Designing an antibody Fv against an HTH cro/C1-type protein

The target is an HTH cro/C1-type domain-containing protein, or possibly one domain of it. The site is mostly helical, with methionines and aromatic rings among charged side chains and neighboring loops.

Target sequence: MVKVADLPSFDMAESLKTEEDIVMYLNMVLEDNDPAELAHALGVIAKARGMTQIANDAGIGREALYKALRQNSAPRFDTINRVVNAIGLKLTIQAP

Starting Fv: VH: QVQLVQSGAEVKKPGASVKVSCKASGYSFKFVYINWMRQAPGQGLEWMGWISLDSGNTKYADKFQGRVTFTLDTSISTAYMELSRLRSDDTAVYYCARQRGFSYKKFYWGQGTLVTVSS VL: DVVMTQSPLSLPVTLGQPASISCRSSQSIDEDDPFHSFHWYLQKPGQSPQLLIYKVSNRYSGVPDRFSGSGSGTDFTLKISRVEAEDVGVYYCMQDDNGIFTFGQGTKLEIK

Here is the predicted structure of the unmutated complex.
Amino acid sequence: MVKVADLPSFDMAESLKTEEDIVMYLNMVLEDNDPAELAHALGVIAKARGMTQIANDAGIGREALYKALRQNSAPRFDTINRVVNAIGLKLTIQAP
Amino acid sequence: QVQLVQSGAEVKKPGASVKVSCKASGYSFKFVYINWMRQAPGQGLEWMGWISLDSGNTKYADKFQGRVTFTLDTSISTAYMELSRLRSDDTAVYYCARQRGFSYKKFYWGQGTLVTVSS
Amino acid sequence: DVVMTQSPLSLPVTLGQPASISCRSSQSIDEDDPFHSFHWYLQKPGQSPQLLIYKVSNRYSGVPDRFSGSGSGTDFTLKISRVEAEDVGVYYCMQDDNGIFTFGQGTKLEIK
């Protein structure tokens, strides 16, 4: 269980308290159609939820997760999908 | 389509306060932060802090803690920065900048407000 | 307090020649931490600052490929391979540490 005290210590992360907030945030970021922004956003969520726990649930090492989501990263779709599933979400396709 | 419009230039005396407005346009303030920066003549940029347009939560840079207050009037989509106990070295152009979530790529700056503090 | 130190503060350059700007942070920047990042901004005359390079080395949309960024830890560099007249302005490095922003003093690039 991740306690509030275990989250990153900056005030901006408090807007990611609920699953619904995380969904809204990711959808907002996906509108930009920018893989680097998506990688960054997933990194923010993973750190807010607990980097070690997300890495374990995604089946990758903690350091590997950070490296996959850092600058200049074009993470593999497999990694993106694993992280999304580890935070409790599914990627779906919708017509515009 | 996103625009930030700041209030006009102000001239103040030492010891007074100034309140700069920043009107944000947009459909939703979820994950939106207004940052305040200033730039004294011939000097670099200085971050003063931010306010969440979603929650009204604030963060102040340590240098300004106790002198600056950020407020929000959601009915007119306007953020405010009030700086009290003005000194001559507070003379600067004050900027608001809209930040979307945690992305620093989505900073949209207002036009700046010159505040001059002189006796 | 975190300090970002740029060098040089004034950079006169002949048109068409390369330019290089250094930025040193008093705090090491952990690029593996998504809440800790380093960027370059350009403030052209009469304009507000604009993002130029984000997360050390990534060019923002519309930024010409003659701009490049590099570095790690405490030492970072912005390079312009061939300076154009439109590159005139003040260049700032900036560190974002958990929503606390720190700018360098600025480097004024001029055509001599």

Residues are numbered sequentially along each chain, without an antibody numbering scheme. All structures and outcomes are computed rather than measured, so every statement about binding is a prediction.

What do heavy-chain K30H and F31L do in CDR-H1?

Result: The modelled interaction gets weaker, and the starting design remains the reference, meaning the best so far. Heavy-chain Lys30 forms a salt bridge with target Asp21, while heavy-chain Phe31 lies against a target patch including Leu16, Met24, Tyr25 and Met28. The variant cannot be placed reliably, and neither replacement can be blamed alone.

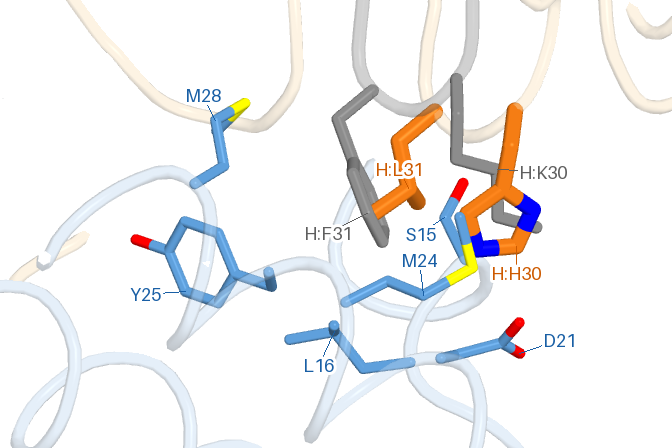
Heavy-chain K30H and F31L near target Asp21, Met24 and Tyr25, with old side chains gray, new ones orange and target residues blue. Throughout, dashed lines are the polar contacts of just the one model drawn; the text goes by what most predictions agree on, which may be fewer bonds.

How does light-chain N58L fare in CDR-L2?

Result: Predicted binding is about the same. Leucine rests against target Asn72 as asparagine does, so the reference stays.

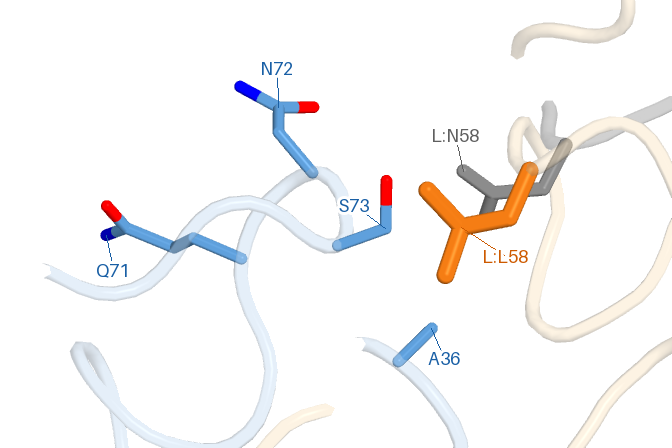
Light-chain N58L near target Gln71 and Asn72.

What follows from heavy-chain S55R with light-chain D32Q?

Result: The predicted effect is neutral, and neither is kept. The CDR-H2 arginine gains a salt bridge to target Glu14, while the CDR-L1 glutamine loses one to target Arg70 but still touches it. The two changes may offset each other.

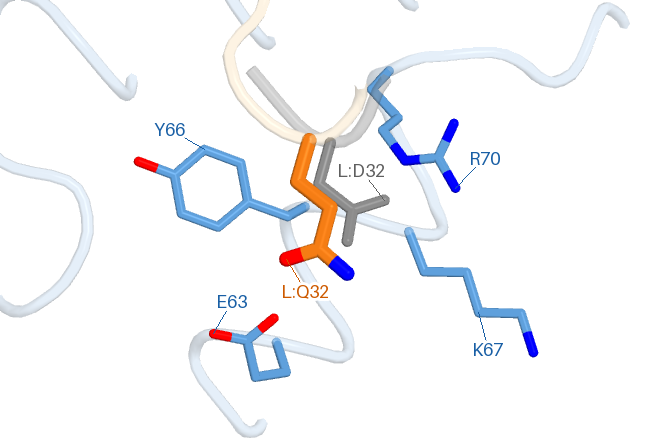
Light-chain D32Q near target Tyr66 and Arg70.

What about heavy-chain F31Y alone?

Result: This is a predicted loss, so phenylalanine stays. No dependable structure shows the cause, but the added hydroxyl may fit poorly against the largely nonpolar patch around target Met24, Tyr25 and Met28.

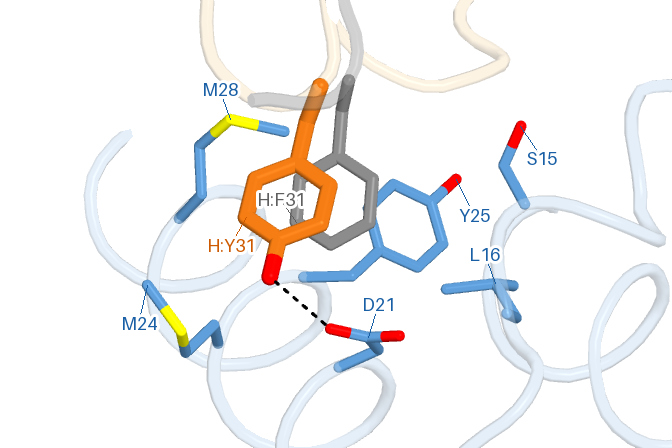
Heavy-chain F31Y near target Met24, Tyr25 and Met28.

How do light-chain S57Q and N58S compare with the reference?

Result: The design is level by the score and is set aside. The glutamine reaches target Asn72 and the serine hydrogen-bonds to it, yet these CDR-L2 contacts bring no evident advantage.

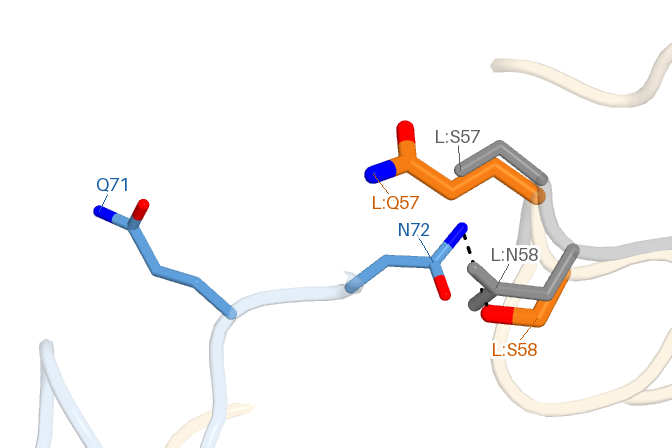
Light-chain S57Q and N58S near target Gln71 and Asn72.

What happens when heavy-chain F31Y accompanies light-chain D32T?

Result: Predicted binding is weaker, and both are dropped. Threonine lacks the charge that pairs with target Arg70, but the modelled complex is too uncertain to interpret. Since F31Y is unfavorable alone, it could account for the loss.

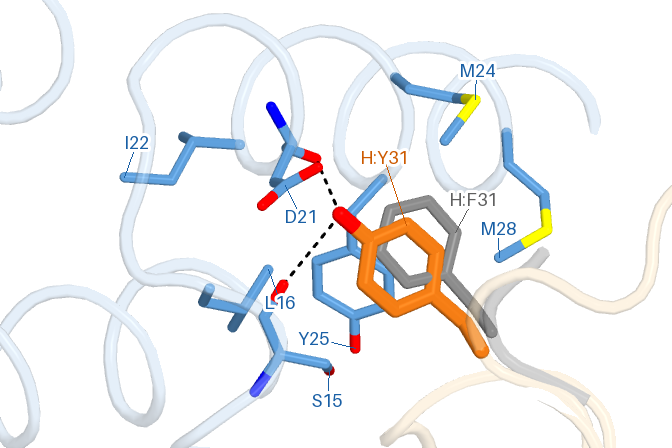
Heavy-chain F31Y near target Leu16, Met24 and Tyr25.

What does light-chain N58Y do?

Result: The modelled interaction is essentially unchanged, and the reference stands. Tyrosine also lies against target Asn72, suggesting that this position cares little about size or polarity.

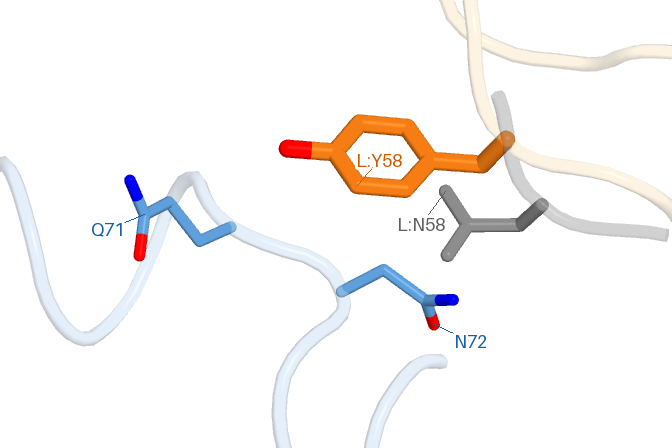
Light-chain N58Y near target Gln71 and Asn72.

How does heavy-chain G101L fare in CDR-H3?

Result: It brings a large predicted gain and becomes the reference. Glycine only grazes the target, whereas leucine nestles against target Met12, Leu16 and Tyr25, with a backbone hydrogen bond to Tyr25. It probably fills hydrophobic space left empty by glycine. Nearby, heavy-chain Tyr33 gains a hydrogen bond to target Ser15, and heavy-chain Arg100 a salt bridge to target Glu37.

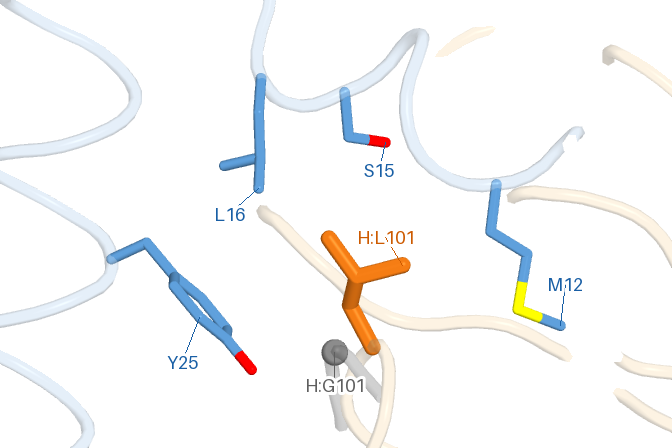
Heavy-chain G101L near target Met12, Leu16 and Tyr25.

What follows from heavy-chain K30E and W50I?

Result: The design is superior by the score, and both replacements carry forward. Glutamate gives up the salt bridge to target Asp21 but keeps touching Met24. In CDR-H2, isoleucine meets target Phe10 and Met12, where tryptophan meets Asp11 and Met12. Heavy-chain Lys59 also reaches target Phe10, and light-chain Asn98 hydrogen-bonds to target Asp11. The smaller hydrophobic side chain may suit this loop, though neither replacement is tested alone.

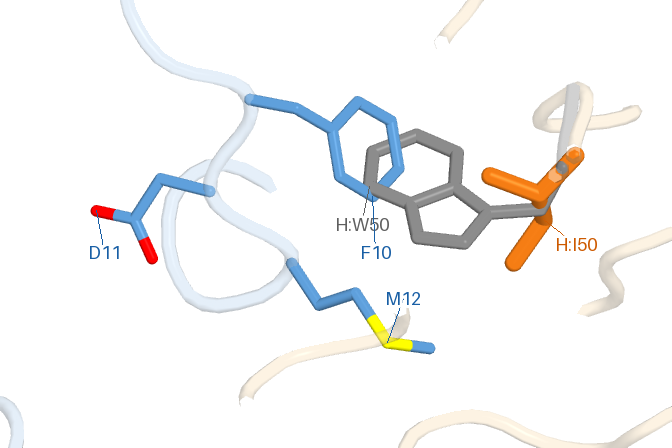
Heavy-chain W50I near target Phe10, Asp11 and Met12.

What about heavy-chain T58M in CDR-H2?

Result: Predicted binding holds steady, as does the reference. Either side chain merely brushes target Phe10.

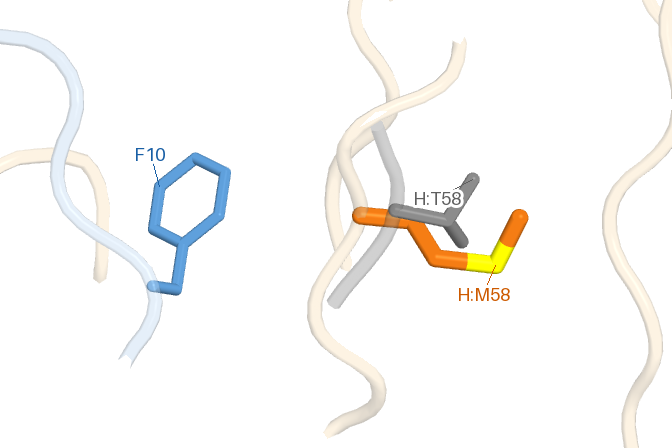
Heavy-chain T58M near target Phe10.

How does light-chain D32F compare?

Result: It roughly ties by the score and is not adopted. Phenylalanine keeps contact with target Tyr66 but loses the packing and salt bridge with Arg70. That charge pair seems dispensable, or aromatic packing compensates.

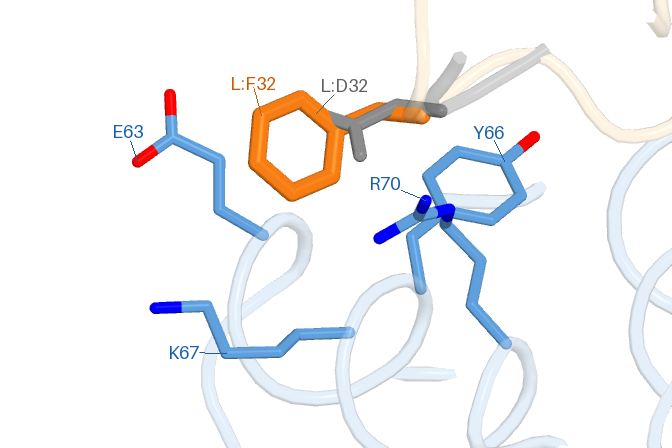
Light-chain D32F near target Tyr66 and Arg70.

What does light-chain P34G do in CDR-L1?

Result: The modelled interaction gets much weaker, so proline stays. Its ring sits against target Gly43, Val44 and Lys47, whereas glycine scarcely reaches that helix. Light-chain Asp33 also loses its salt bridge to target Lys47. Proline likely supplies both a packing surface and the stiffness that positions its neighbor.

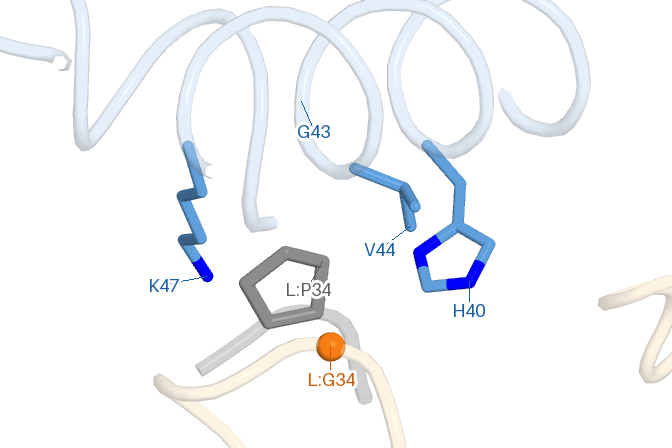
Light-chain P34G near target Gly43, Val44 and Lys47.

What happens with heavy-chain F107Q and light-chain F35Y?

Result: The predicted effect is positive, making this the reference. Heavy-chain position 107 has no stable target contact either way, and the light-chain tyrosine touches target Ala13, Val44 and Lys47 just as phenylalanine does, so direct contacts do not explain the gain. Elsewhere, light-chain Pro34 and His36 gain backbone hydrogen bonds to target His40 and Gln71, respectively, and target Glu37 switches its salt bridge from heavy-chain Arg100 to light-chain Lys55. Either replacement, or both, may shift the loops.

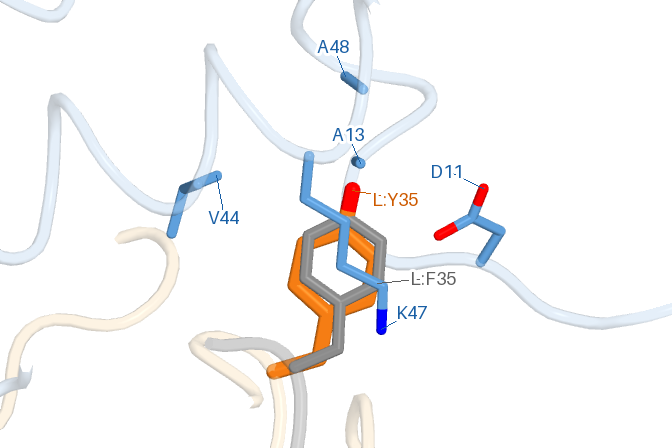
Light-chain F35Y near target Ala13, Val44 and Lys47.

How does heavy-chain L101V fare?

Result: There is no clear predicted change, and leucine is retained. Valine keeps the contact with target Met12 and the backbone hydrogen bond to Tyr25, but no longer packs against Leu16 or Tyr25. The shared contacts may be what chiefly sets both apart from glycine.

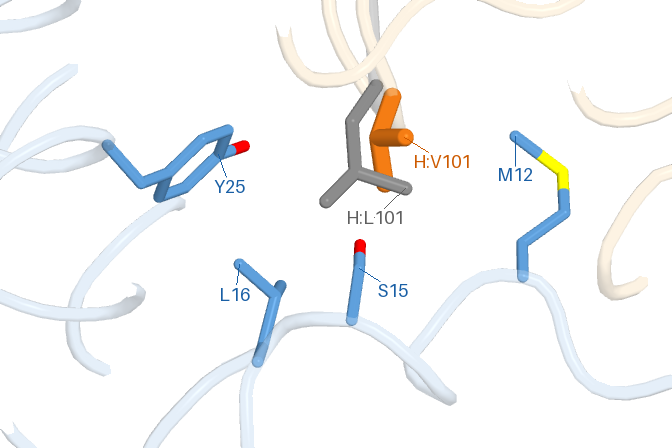
Heavy-chain L101V near target Met12, Leu16 and Tyr25.

What about light-chain S37I in CDR-L1?

Result: The design is comparable by the score, so serine stays. Isoleucine makes fuller contact with target Gln71, while heavy-chain Tyr33 loses its hydrogen bond to target Ser15, possibly an even trade.

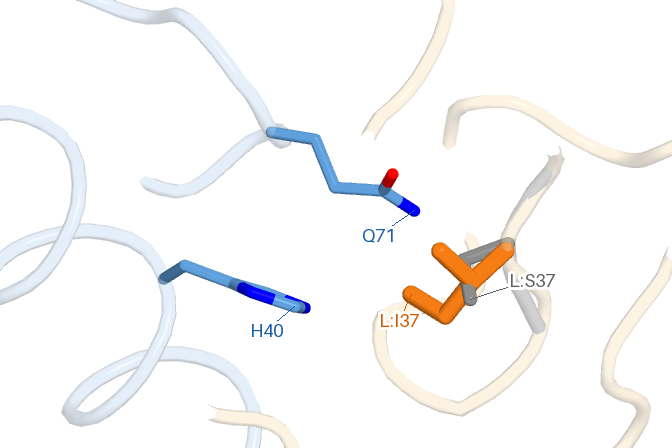
Light-chain S37I near target His40 and Gln71.

What does light-chain N98D do in CDR-L3?

Result: Predicted binding is much the same, and the reference is kept. Aspartate preserves the hydrogen bond to the backbone of target Met12, but exchanges the one to target Asp11 for a close approach of like charges. The contacts do not explain why this carries no clear penalty.

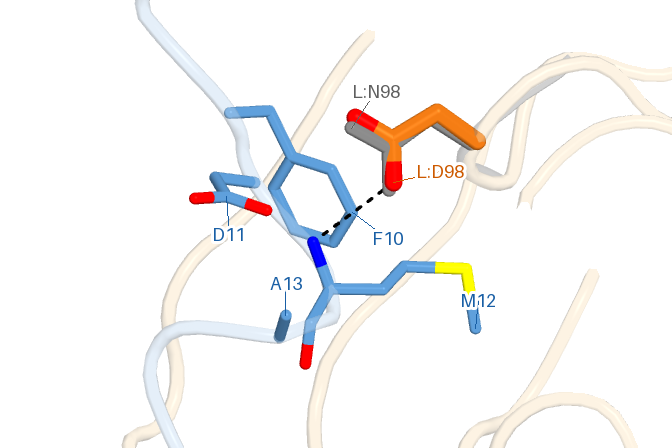
Light-chain N98D near target Asp11 and Met12.

The best design overall combines heavy-chain K30E, W50I, G101L and F107Q with light-chain F35Y. Its interface is confidently modelled, and its predicted binding is far stronger than that of the start.

Final Fv: VH: QVQLVQSGAEVKKPGASVKVSCKASGYSFEFVYINWMRQAPGQGLEWMGIISLDSGNTKYADKFQGRVTFTLDTSISTAYMELSRLRSDDTAVYYCARQRLFSYKKQYWGQGTLVTVSS VL: DVVMTQSPLSLPVTLGQPASISCRSSQSIDEDDPYHSFHWYLQKPGQSPQLLIYKVSNRYSGVPDRFSGSGSGTDFTLKISRVEAEDVGVYYCMQDDNGIFTFGQGTKLEIK

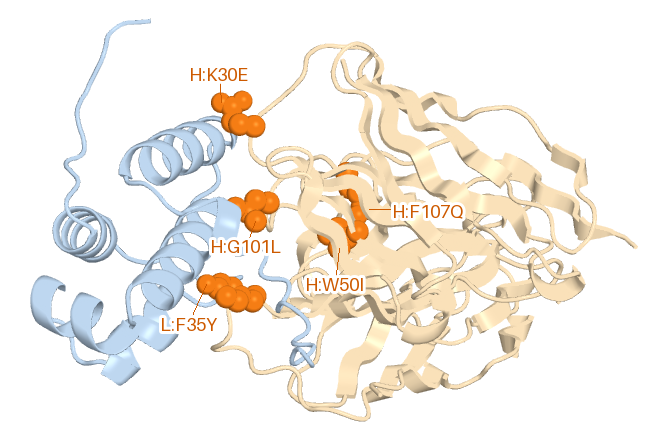
The final complex, with the target pale blue, the binder pale orange and side chains that differ from the start as orange spheres.

Against this target, the predictions favor hydrophobic coverage of Phe10, Met12, Leu16 and Tyr25. The clearest preference is leucine or valine over glycine at heavy-chain 101. Around it, heavy-chain Phe31, Tyr33 and Phe102 supply aromatic packing, while light-chain Pro34, Asp33 and an aromatic ring at 35 engage the target helix bearing Val44 and Lys47. Heavy-chain Ile50 with Glu30, and light-chain Tyr35 with heavy-chain Gln107, are supported only as pairs.

The final model also pairs heavy-chain Lys105 and Lys106 with target Asp34 and Asp32, and light-chain Glu31 with target Arg70, though these positions are untested. Light-chain 32 and 58 tolerate varied side chains, and extra contact with target Gln71 or Asn72 brings no clear predicted gain. The predictions argue against glycine at heavy-chain 101 or light-chain 34, and against tyrosine, and possibly leucine, in place of heavy-chain Phe31.